# Substitutions in a nanobody directed at bacterial holo-[acyl-carrier-protein] synthase

Target, holo-[acyl-carrier-protein] synthase: MLGCDIIEIERIEKSILKFGDNFLKHILSDNEIVLYNKRGKKAEFAAGRFAAKEAVSKALGTGIGIDYRFTDIEILPNEHGKPYVYLKSQKKENIEISISHSRMNAVAVCIIKEAE

Starting nanobody, numbered sequentially: QVQLQESGGGLVQAGGSLRLSCTVSGRIFSNSVTGWFRQAAGKGREFVAAMGWGTDFSYHTDSVKGRFTISKDSAKNTMYLQMNSLKPEDTAVYYCAHPKKLVYLPDESDYTNWGQGTQVTVSS

Predicted structure:
């Protein structure tokens, strides 16, 4: 099962500027906010996570916004930088995610493999 | 294509309450927002509140903070506006709207799909 999403980084940046931490804490989990701060509080990081969580939602194919809020979906790297997806704190090794960005856009692709 | 239908408007005395509903049909993305605007006679549309579908983030304009609460039922694709402590200046046609794929911006120009509106009249 496949999901993909793209978002303009500027739109995320404008939301961060207008709403601050109140916006961020509804998009990023506590663990992801730690990473966001550690990596310099860059709008492209938040935009990448926003795109990735939408891609996961699309790949799951379960009604729009019904089963998972964005904070229920965590994308955290291992010690080697490989991203892993967690759904409601449960690691999902059958869900693979790739995030890329240009200067202006963040894009994410999600693949859900057969359950192991 | 997203279609929007408001309901719940009517006549109410000052200090009273109304609950507006906006049922959204068609394709809704979890990274999208649905917002409420209002238009008093002879005035432009004014942003009231908005809420995300994939997040619980919401924003209310200052004049309604503490009196109006936006909420949602994602299973019914319905956004609600609970209006308490209504004042005569809240009298307007209330519209729900869905944006060009934007994140939580209150600007009218970012919204492309609009309902037909529901009249709210607050008598003193």
């Amino acid at each position: 099962m496949l999901g993909c999403d793209i978002i303009e980084i500027e739109r995320i940046e404008k939301s961060i500027l207008k709403f601050g931490d109140n916006f961020l804490k509804h998009i990023l989990s506590d663990n992801e906010i730690v990473l966001y701060n550690k990596r310099g509080k860059k709008a492209e990081f938040a935009a990448g996570r926003f795109a990735a969580k939408e891609a996961v939602s699309k790949a799951l194919g379960t009604g729009i916004g019904i089963d998972y809020r964005f904070t229920d979906i965590e994308i955290l790297p291992n010690e080697h930088g490989k991203p892993y997806v967690y759904l409601k704190s449960q690691k999902k090794e059958n869900i693979e995610i790739s995030i890329s960005h240009s200067r202006m856009n963040a894009v994410a692709v999600c693949i859900i493999k057969e359950a192991e | 294509q997203v279609q929007l239908q408001e309901s719940g408007g009517g006549l109410v005395q000052a200090g009273g309450s109304l609950r507006l509903s906006c049922t959204v049909s068609g394709r809704i993305f979890s990274n999208s927002v649905t917002g409420w605007f209002r238009q008093a006679a002879g005035k432009g549309r004014e942003f009231v509140a908005a809420m995300g579908w994939g997040t619980d983030f919401s924003y209310h304009t200052d004049s309604v903070k503490g009196r109006f609460t936006i909420s949602k039922d994602s299973a019914k694709n319905t956004m609600y506006l609970q209006m308490n402590s209504l004042k005569p200046e809240d009298t307007a046609v209330y519209y729900c709207a869905h944006p060009k794929k934007l994140v939580y911006l209150p600007d009218e120009s970012d919204y492309t799909n609009w309902g037909q509106g529901t009249q709210v009249t607050v008598s003193s």

All structures and binding effects described here were computed rather than measured.

## The target's aromatic patch and Arg69 region

Variant 1, bearing tyrosine 59 to glutamate and tyrosine 104 to arginine, was predicted to bind less well than the parent sequence, here the starting nanobody. Binder Tyr59 (CDR2) and Tyr104 (CDR3) had rested against target Phe19 and Phe23, respectively. The variant could not be placed reliably, but charged groups plausibly suited these nonpolar rings poorly.

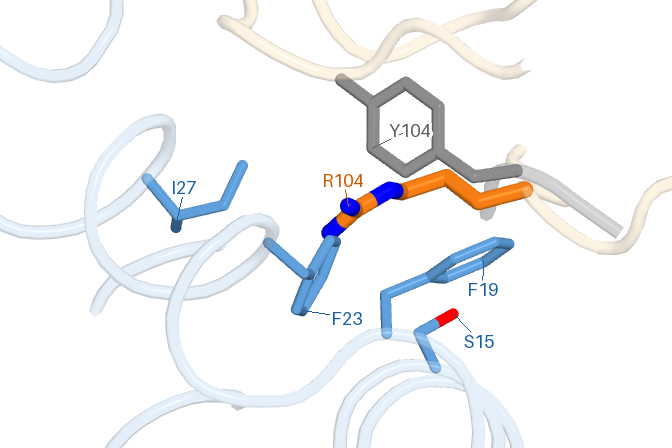
Tyrosine 104 to arginine, overlaid on the parent pose, with the old side chain gray, the new one orange and target Ser15, Phe19, Phe23 and Ile27 blue. Only one of the repeated predictions is pictured each time, with dashes for its possible hydrogen bonds; the text goes by what most predictions agree on, which may be fewer bonds.

As a result of phenylalanine 29 to arginine and threonine 55 to lysine, variant 2 lost predicted affinity. Binder Phe29 (CDR1) had only grazed target Glu54 and Ile64, while Thr55 (CDR2) lay against target Ile27. The new contacts were uncertain, although a lysine near target Arg69 may have been unfavorable.

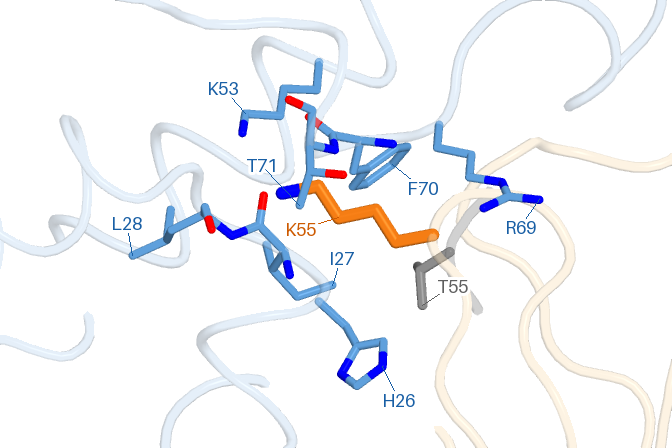
Threonine 55 to lysine, overlaid on the parent pose, near target His26, Ile27 and Arg69.

Variant 3 combined phenylalanine 29 to serine with tyrosine 104 to phenylalanine: essentially no change in predicted binding. In a shifted pose, binder Ser29 and Ser30 hydrogen-bonded to target Asp67, and Phe104 met target Phe19 instead of Phe23. Backbone hydrogen bonds from binder Asn31 to target Glu54 and from binder Gly54 to target Phe70 disappeared, perhaps offsetting the gains. The parent sequence was retained.

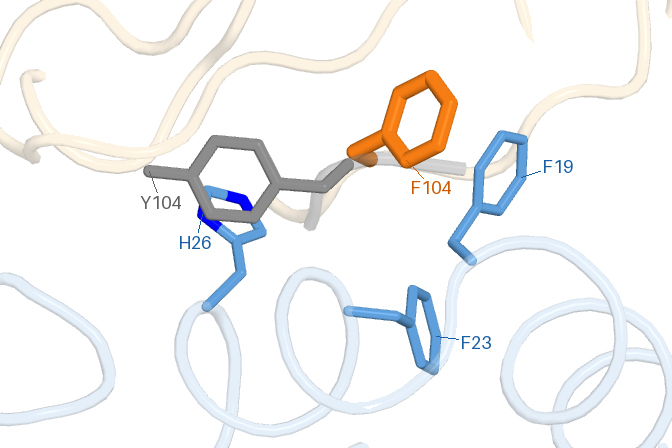
Tyrosine 104 to phenylalanine, with the parent overlaid on the new pose, near target Phe19, Phe23 and His26.

Variant 4, bearing aspartate 56 to isoleucine and tyrosine 59 to arginine, was predicted to bind far more weakly than the parent sequence. No dependable pose emerged. Isoleucine, however, could not preserve the salt bridge between binder Asp56 (CDR2) and target Arg69, and arginine removed an aromatic partner of target Phe19.

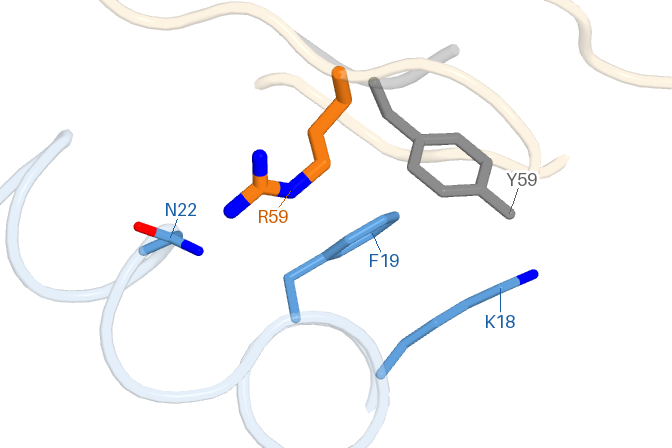
Tyrosine 59 to arginine beside target Lys18, Phe19 and Asn22.

With tyrosine 104 to histidine and leucine 105 to isoleucine, computed affinity fell in variant 5. These CDR3 positions had covered target Phe23 and brushed target Arg11 and Ser15, respectively. The smaller, more polar histidine may have packed less well, but the model was too uncertain to show this.

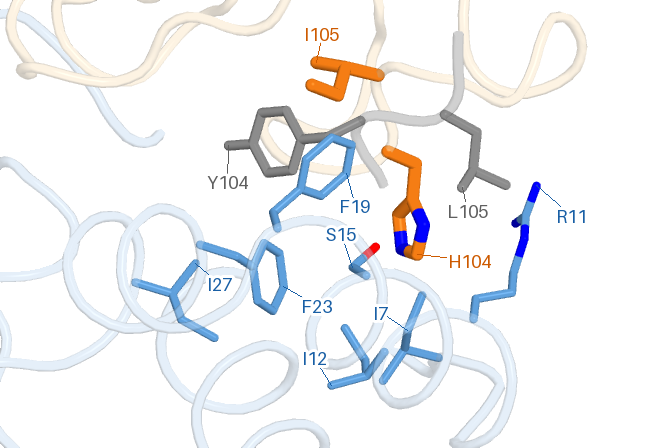
Tyrosine 104 to histidine and leucine 105 to isoleucine near target Arg11, Ser15, Phe19 and Phe23.

Variant 6 paired glycine 54 to serine with leucine 105 to threonine: about the same predicted binding. Binder Ser54 (CDR2) leaned on target Phe70, where glycine had made a hydrogen bond between backbones. Binder Thr105 had no persistent contact, but the leucine had contributed little to lose. Neither substitution was carried forward.

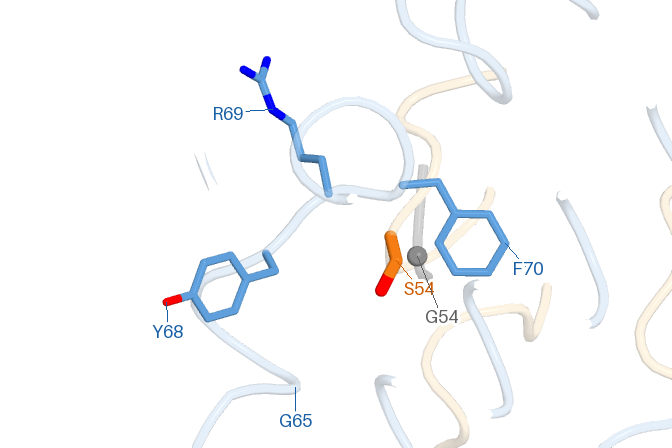
Glycine 54 to serine beside target Gly65, Tyr68, Arg69 and Phe70.

## The target's Ile64 loop and neighboring surfaces

Variant 7, bearing serine 30 to isoleucine and proline 99 to arginine, was predicted to bind far better than the parent sequence. Binder Ser30 (CDR1) had hydrogen-bonded to target Glu54, whereas Ile30 nestled among target Ile64, Tyr68 and Phe70. Nearby, binder Arg27 and Ile28 gained packing against target Thr62 and Ile66, although Asn31 lost its backbone hydrogen bond to target Glu54.

Position 99 (CDR3) made no lasting target contact before or after. Burial of isoleucine in a hydrophobic cluster was therefore the simpler explanation, but an indirect effect of replacing proline could not be excluded. This variant became the parent sequence.

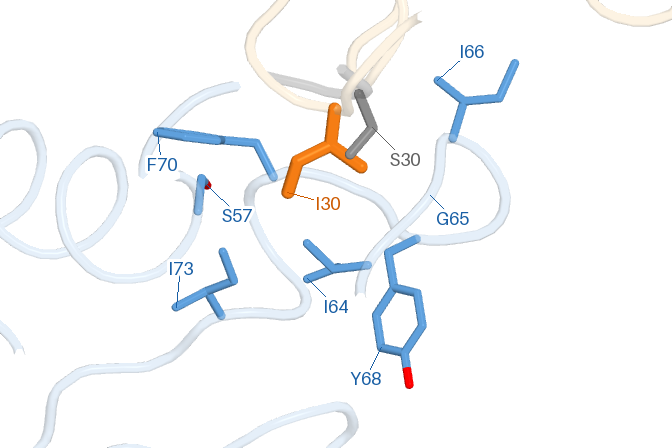
Serine 30 to isoleucine, with the earlier binder overlaid on the new pose, among target Ile64, Ile66, Tyr68 and Phe70.

As a result of tyrosine 59 to methionine and valine 103 to serine, variant 8 lost much predicted affinity. Binder Tyr59 had contacted target Lys18 and Phe19, and Val103 (CDR3) had contacted target Arg11 and Phe50. The pose was unresolved, but removing an aromatic ring and a nonpolar branch probably reduced packing.

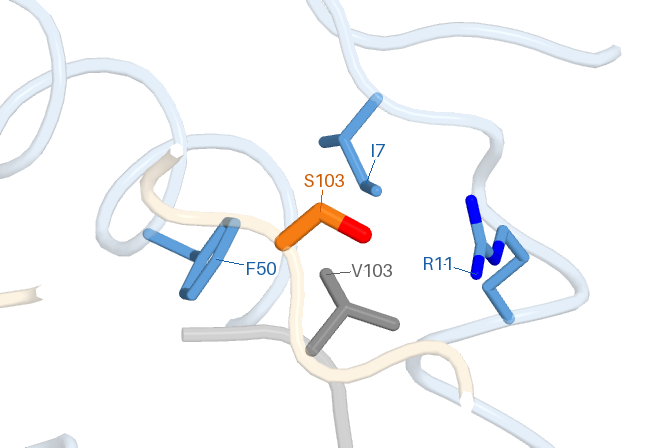
Valine 103 to serine, overlaid on the parent pose, near target Ile7, Arg11 and Phe50.

Variant 9 carried threonine 55 to proline and aspartate 56 to serine: a far worse predicted binder. Binder Thr55 had lain against target His26, with Asp56 paired to target Arg69. No trustworthy placement was obtained. Serine lacked the charge for that salt bridge, and proline may have distorted CDR2.

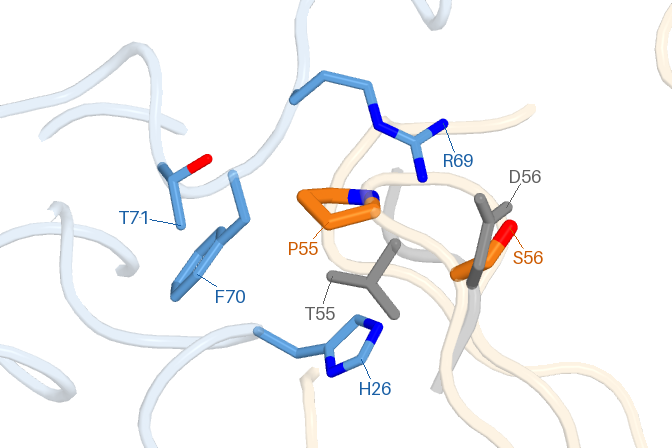
Threonine 55 to proline and aspartate 56 to serine, overlaid on the parent pose, near target His26 and Arg69.

Variant 10, bearing threonine 55 to glycine and lysine 101 to tyrosine, was expected to hold the target far less well than the parent sequence. Binder Lys101 (CDR3) had formed a salt bridge with target Asp5, hydrogen-bonded to the target Ile6 backbone and touched target Phe50. In the altered pose, the uncharged Tyr101 merely skimmed target Glu54, and Gly55 lost contact with target His26. Either loss could have contributed.

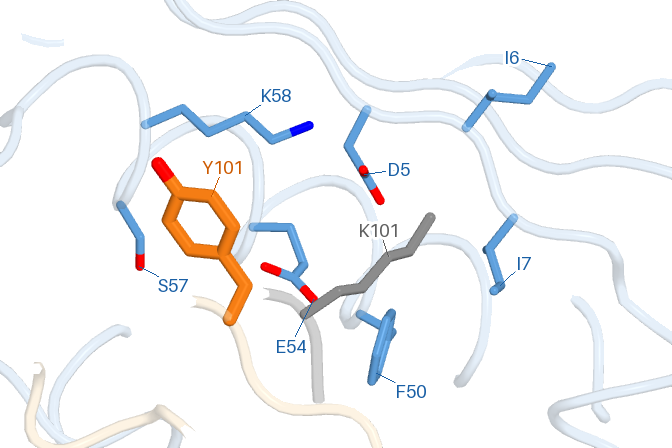
Lysine 101 to tyrosine near target Asp5, Ile6, Phe50 and Glu54.

Following aspartate 56 to glutamine and phenylalanine 57 to histidine, computed affinity dropped sharply in variant 11. Binder Gln56 rested on target His26, and the salt bridge to target Arg69 was gone. Binder His57 kept the phenylalanine's contacts with target Phe19, Phe23 and His26, lost Asn22 and added a backbone hydrogen bond to His26. That bond apparently did not compensate for the missing charge and more polar ring.

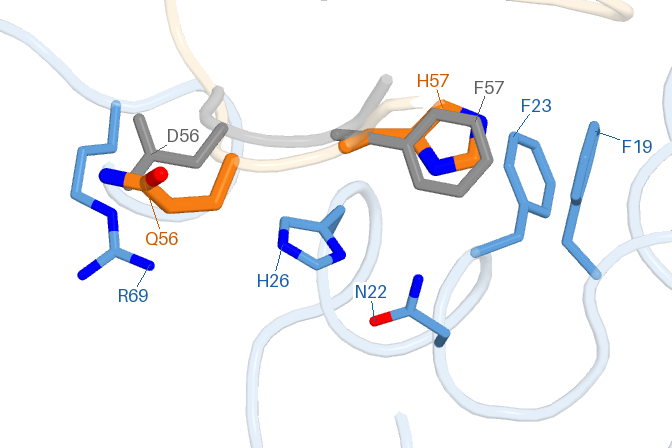
Phenylalanine 57 to histidine and aspartate 56 to glutamine beside target Phe19, Phe23, His26 and Arg69.

## The target surface facing CDR3

Variant 12 joined tyrosine 59 to arginine with leucine 102 to phenylalanine: a much weaker predicted binder. Binder Arg59 still met target Phe19 but no longer Lys18, whose positive charge may have opposed it. Binder Phe102, like the leucine, made only glancing contacts, and Lys101 lost its packing against target Phe50.

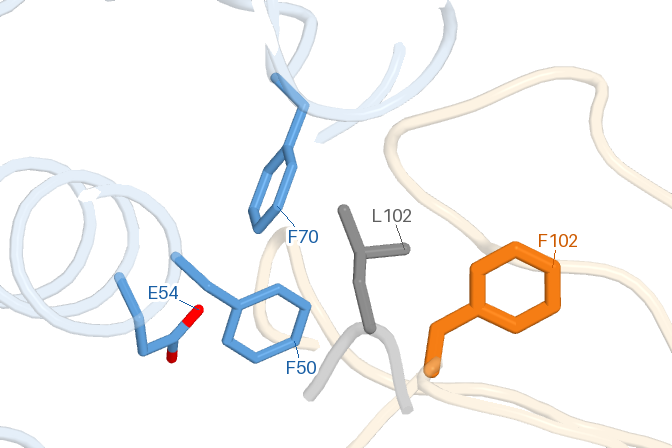
Leucine 102 to phenylalanine near target Phe50, Glu54 and Phe70.

Variant 13, bearing leucine 102 to phenylalanine and valine 103 to tyrosine, was predicted to bind better than the parent sequence. Binder Phe102 now packed against target Ile27 and Phe70. Where valine had touched target Arg11 and Phe50, Tyr103 reached among target Ile7, Ile12, Phe23, Ile27, Phe50 and Phe70. It also hydrogen-bonded to target Glu54 and made a backbone hydrogen bond to target Ser15, while binder Tyr104 gained a bond to the target Glu8 backbone.

Tyrosine seemed well matched to a hydrophobic pocket containing a polar partner. Neither substitution was tested alone, and the contrast with variant 12 suggested that the fit of Phe102 depended on its context. Both entered the parent sequence.

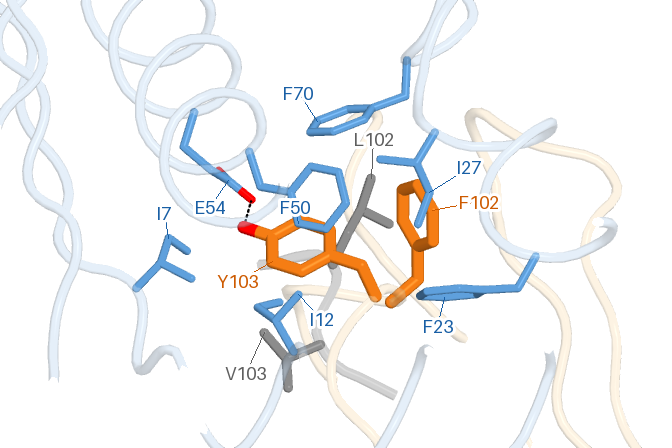
Valine 103 to tyrosine and leucine 102 to phenylalanine among target Ile7, Ile12, Phe23, Ile27, Phe50, Glu54 and Phe70.

As a result of glycine 52 to alanine and tyrosine 104 to phenylalanine, variant 14 lost predicted affinity. Neither residue at binder position 52 (CDR2) engaged the target steadily. Binder Tyr104 had lain along target Ile7, Arg11 and Ile12 while bonding to the Glu8 backbone. Phe104 instead met target Lys14 and Lys18, with a backbone hydrogen bond to Ser15. The hydroxyl, seemingly dispensable in variant 3, may have become useful once it had a partner.

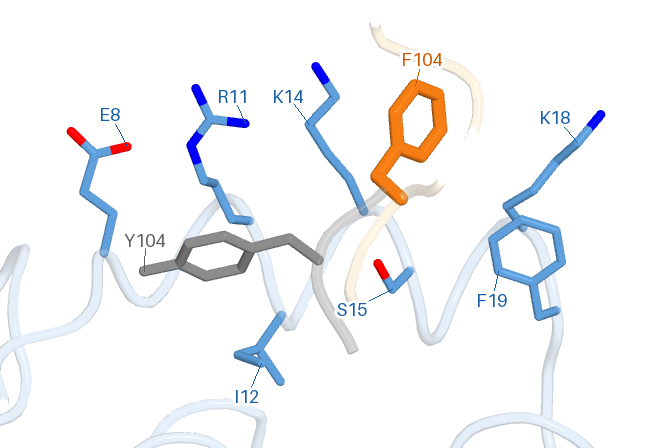
Tyrosine 104 to phenylalanine near target Glu8, Arg11, Lys14, Ser15 and Lys18.

Variant 15 contained threonine 55 to serine and lysine 101 to tyrosine: a far poorer predicted binder. Binder Ser55 packed against target His26, which threonine had only grazed in this parent. Tyr101 hydrogen-bonded to target Asp5 and the Ile6 backbone, but these neutral contacts may have been a poor replacement for the salt bridge. Binder Arg27 and Asn31 also lost hydrogen bonds to the target.

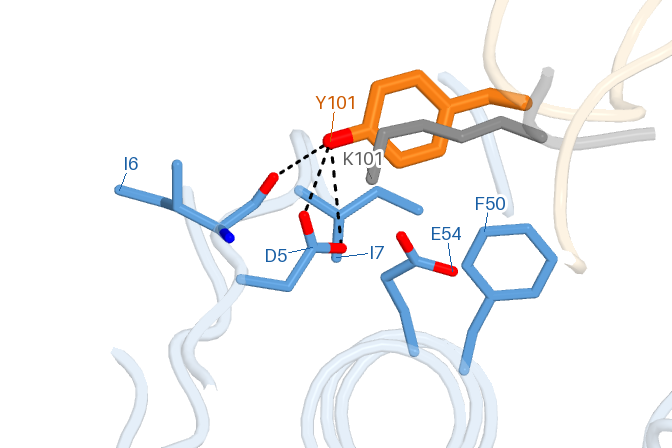
Lysine 101 to tyrosine beside target Asp5, Ile6 and Ile7.

Variant 16, bearing lysine 101 to tyrosine and tyrosine 104 to phenylalanine, was predicted to bind far less tightly than the parent sequence. The binder shifted, placing Tyr101 against target Lys58 and Phe104 against target Phe23. The links to target Asp5 and the Glu8 backbone were both lost, consistent with their helping to position CDR3.

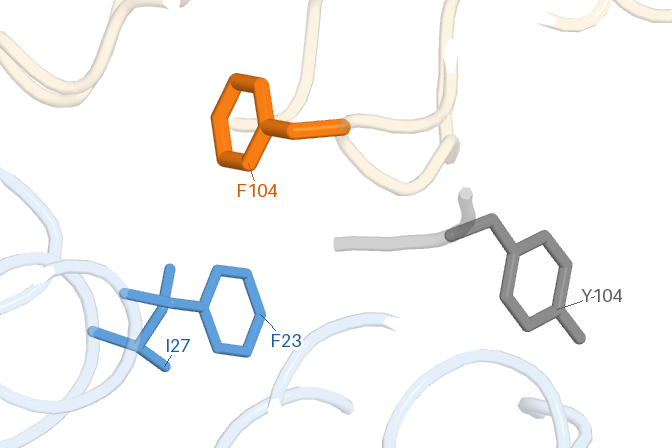
Tyrosine 104 to phenylalanine, with the parent overlaid on the new pose, near target Phe23 and Ile27.

## The interface as a whole

Variant 13 was the best design, combining serine 30 to isoleucine, proline 99 to arginine, leucine 102 to phenylalanine and valine 103 to tyrosine. Its predicted binding was far better than that of the starting nanobody, and its interface was modelled with moderate confidence.

Final sequence: QVQLQESGGGLVQAGGSLRLSCTVSGRIFINSVTGWFRQAAGKGREFVAAMGWGTDFSYHTDSVKGRFTISKDSAKNTMYLQMNSLKPEDTAVYYCAHRKKFYYLPDESDYTNWGQGTQVTVSS

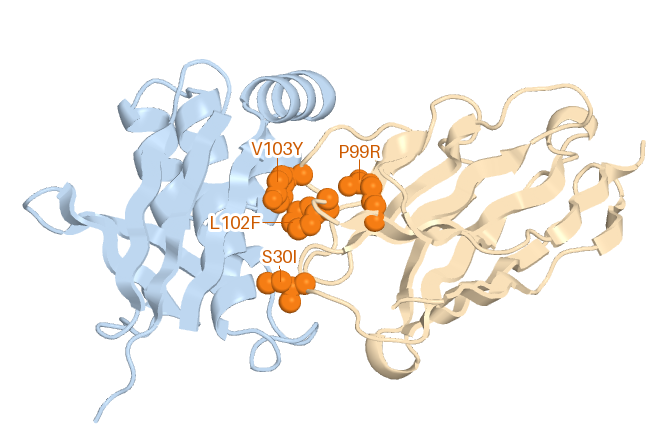
The final complex, with the target pale blue, the binder pale orange and the substituted side chains as orange spheres.

Because substitutions came in pairs, preferences at single positions remained inferences. The predictions favored hydrophobic side chains around target Phe70: isoleucine at binder position 30, and phenylalanine at 102 together with a tyrosine at 103 able to bond to target Glu54. They also favored keeping binder Phe57 and Tyr59 against the aromatic patch around target Phe19, and Tyr104 once it could reach the target Glu8 backbone.

Among charged residues, the predictions favored lysine at binder position 101, opposite target Asp5, and aspartate at 56, although its salt bridge to target Arg69 was not among the final contacts. The changes to avoid were neutralizing either charge, placing charged or more polar residues on the aromatic surfaces, and replacing binder Thr55, all of which accompanied weaker predicted binding.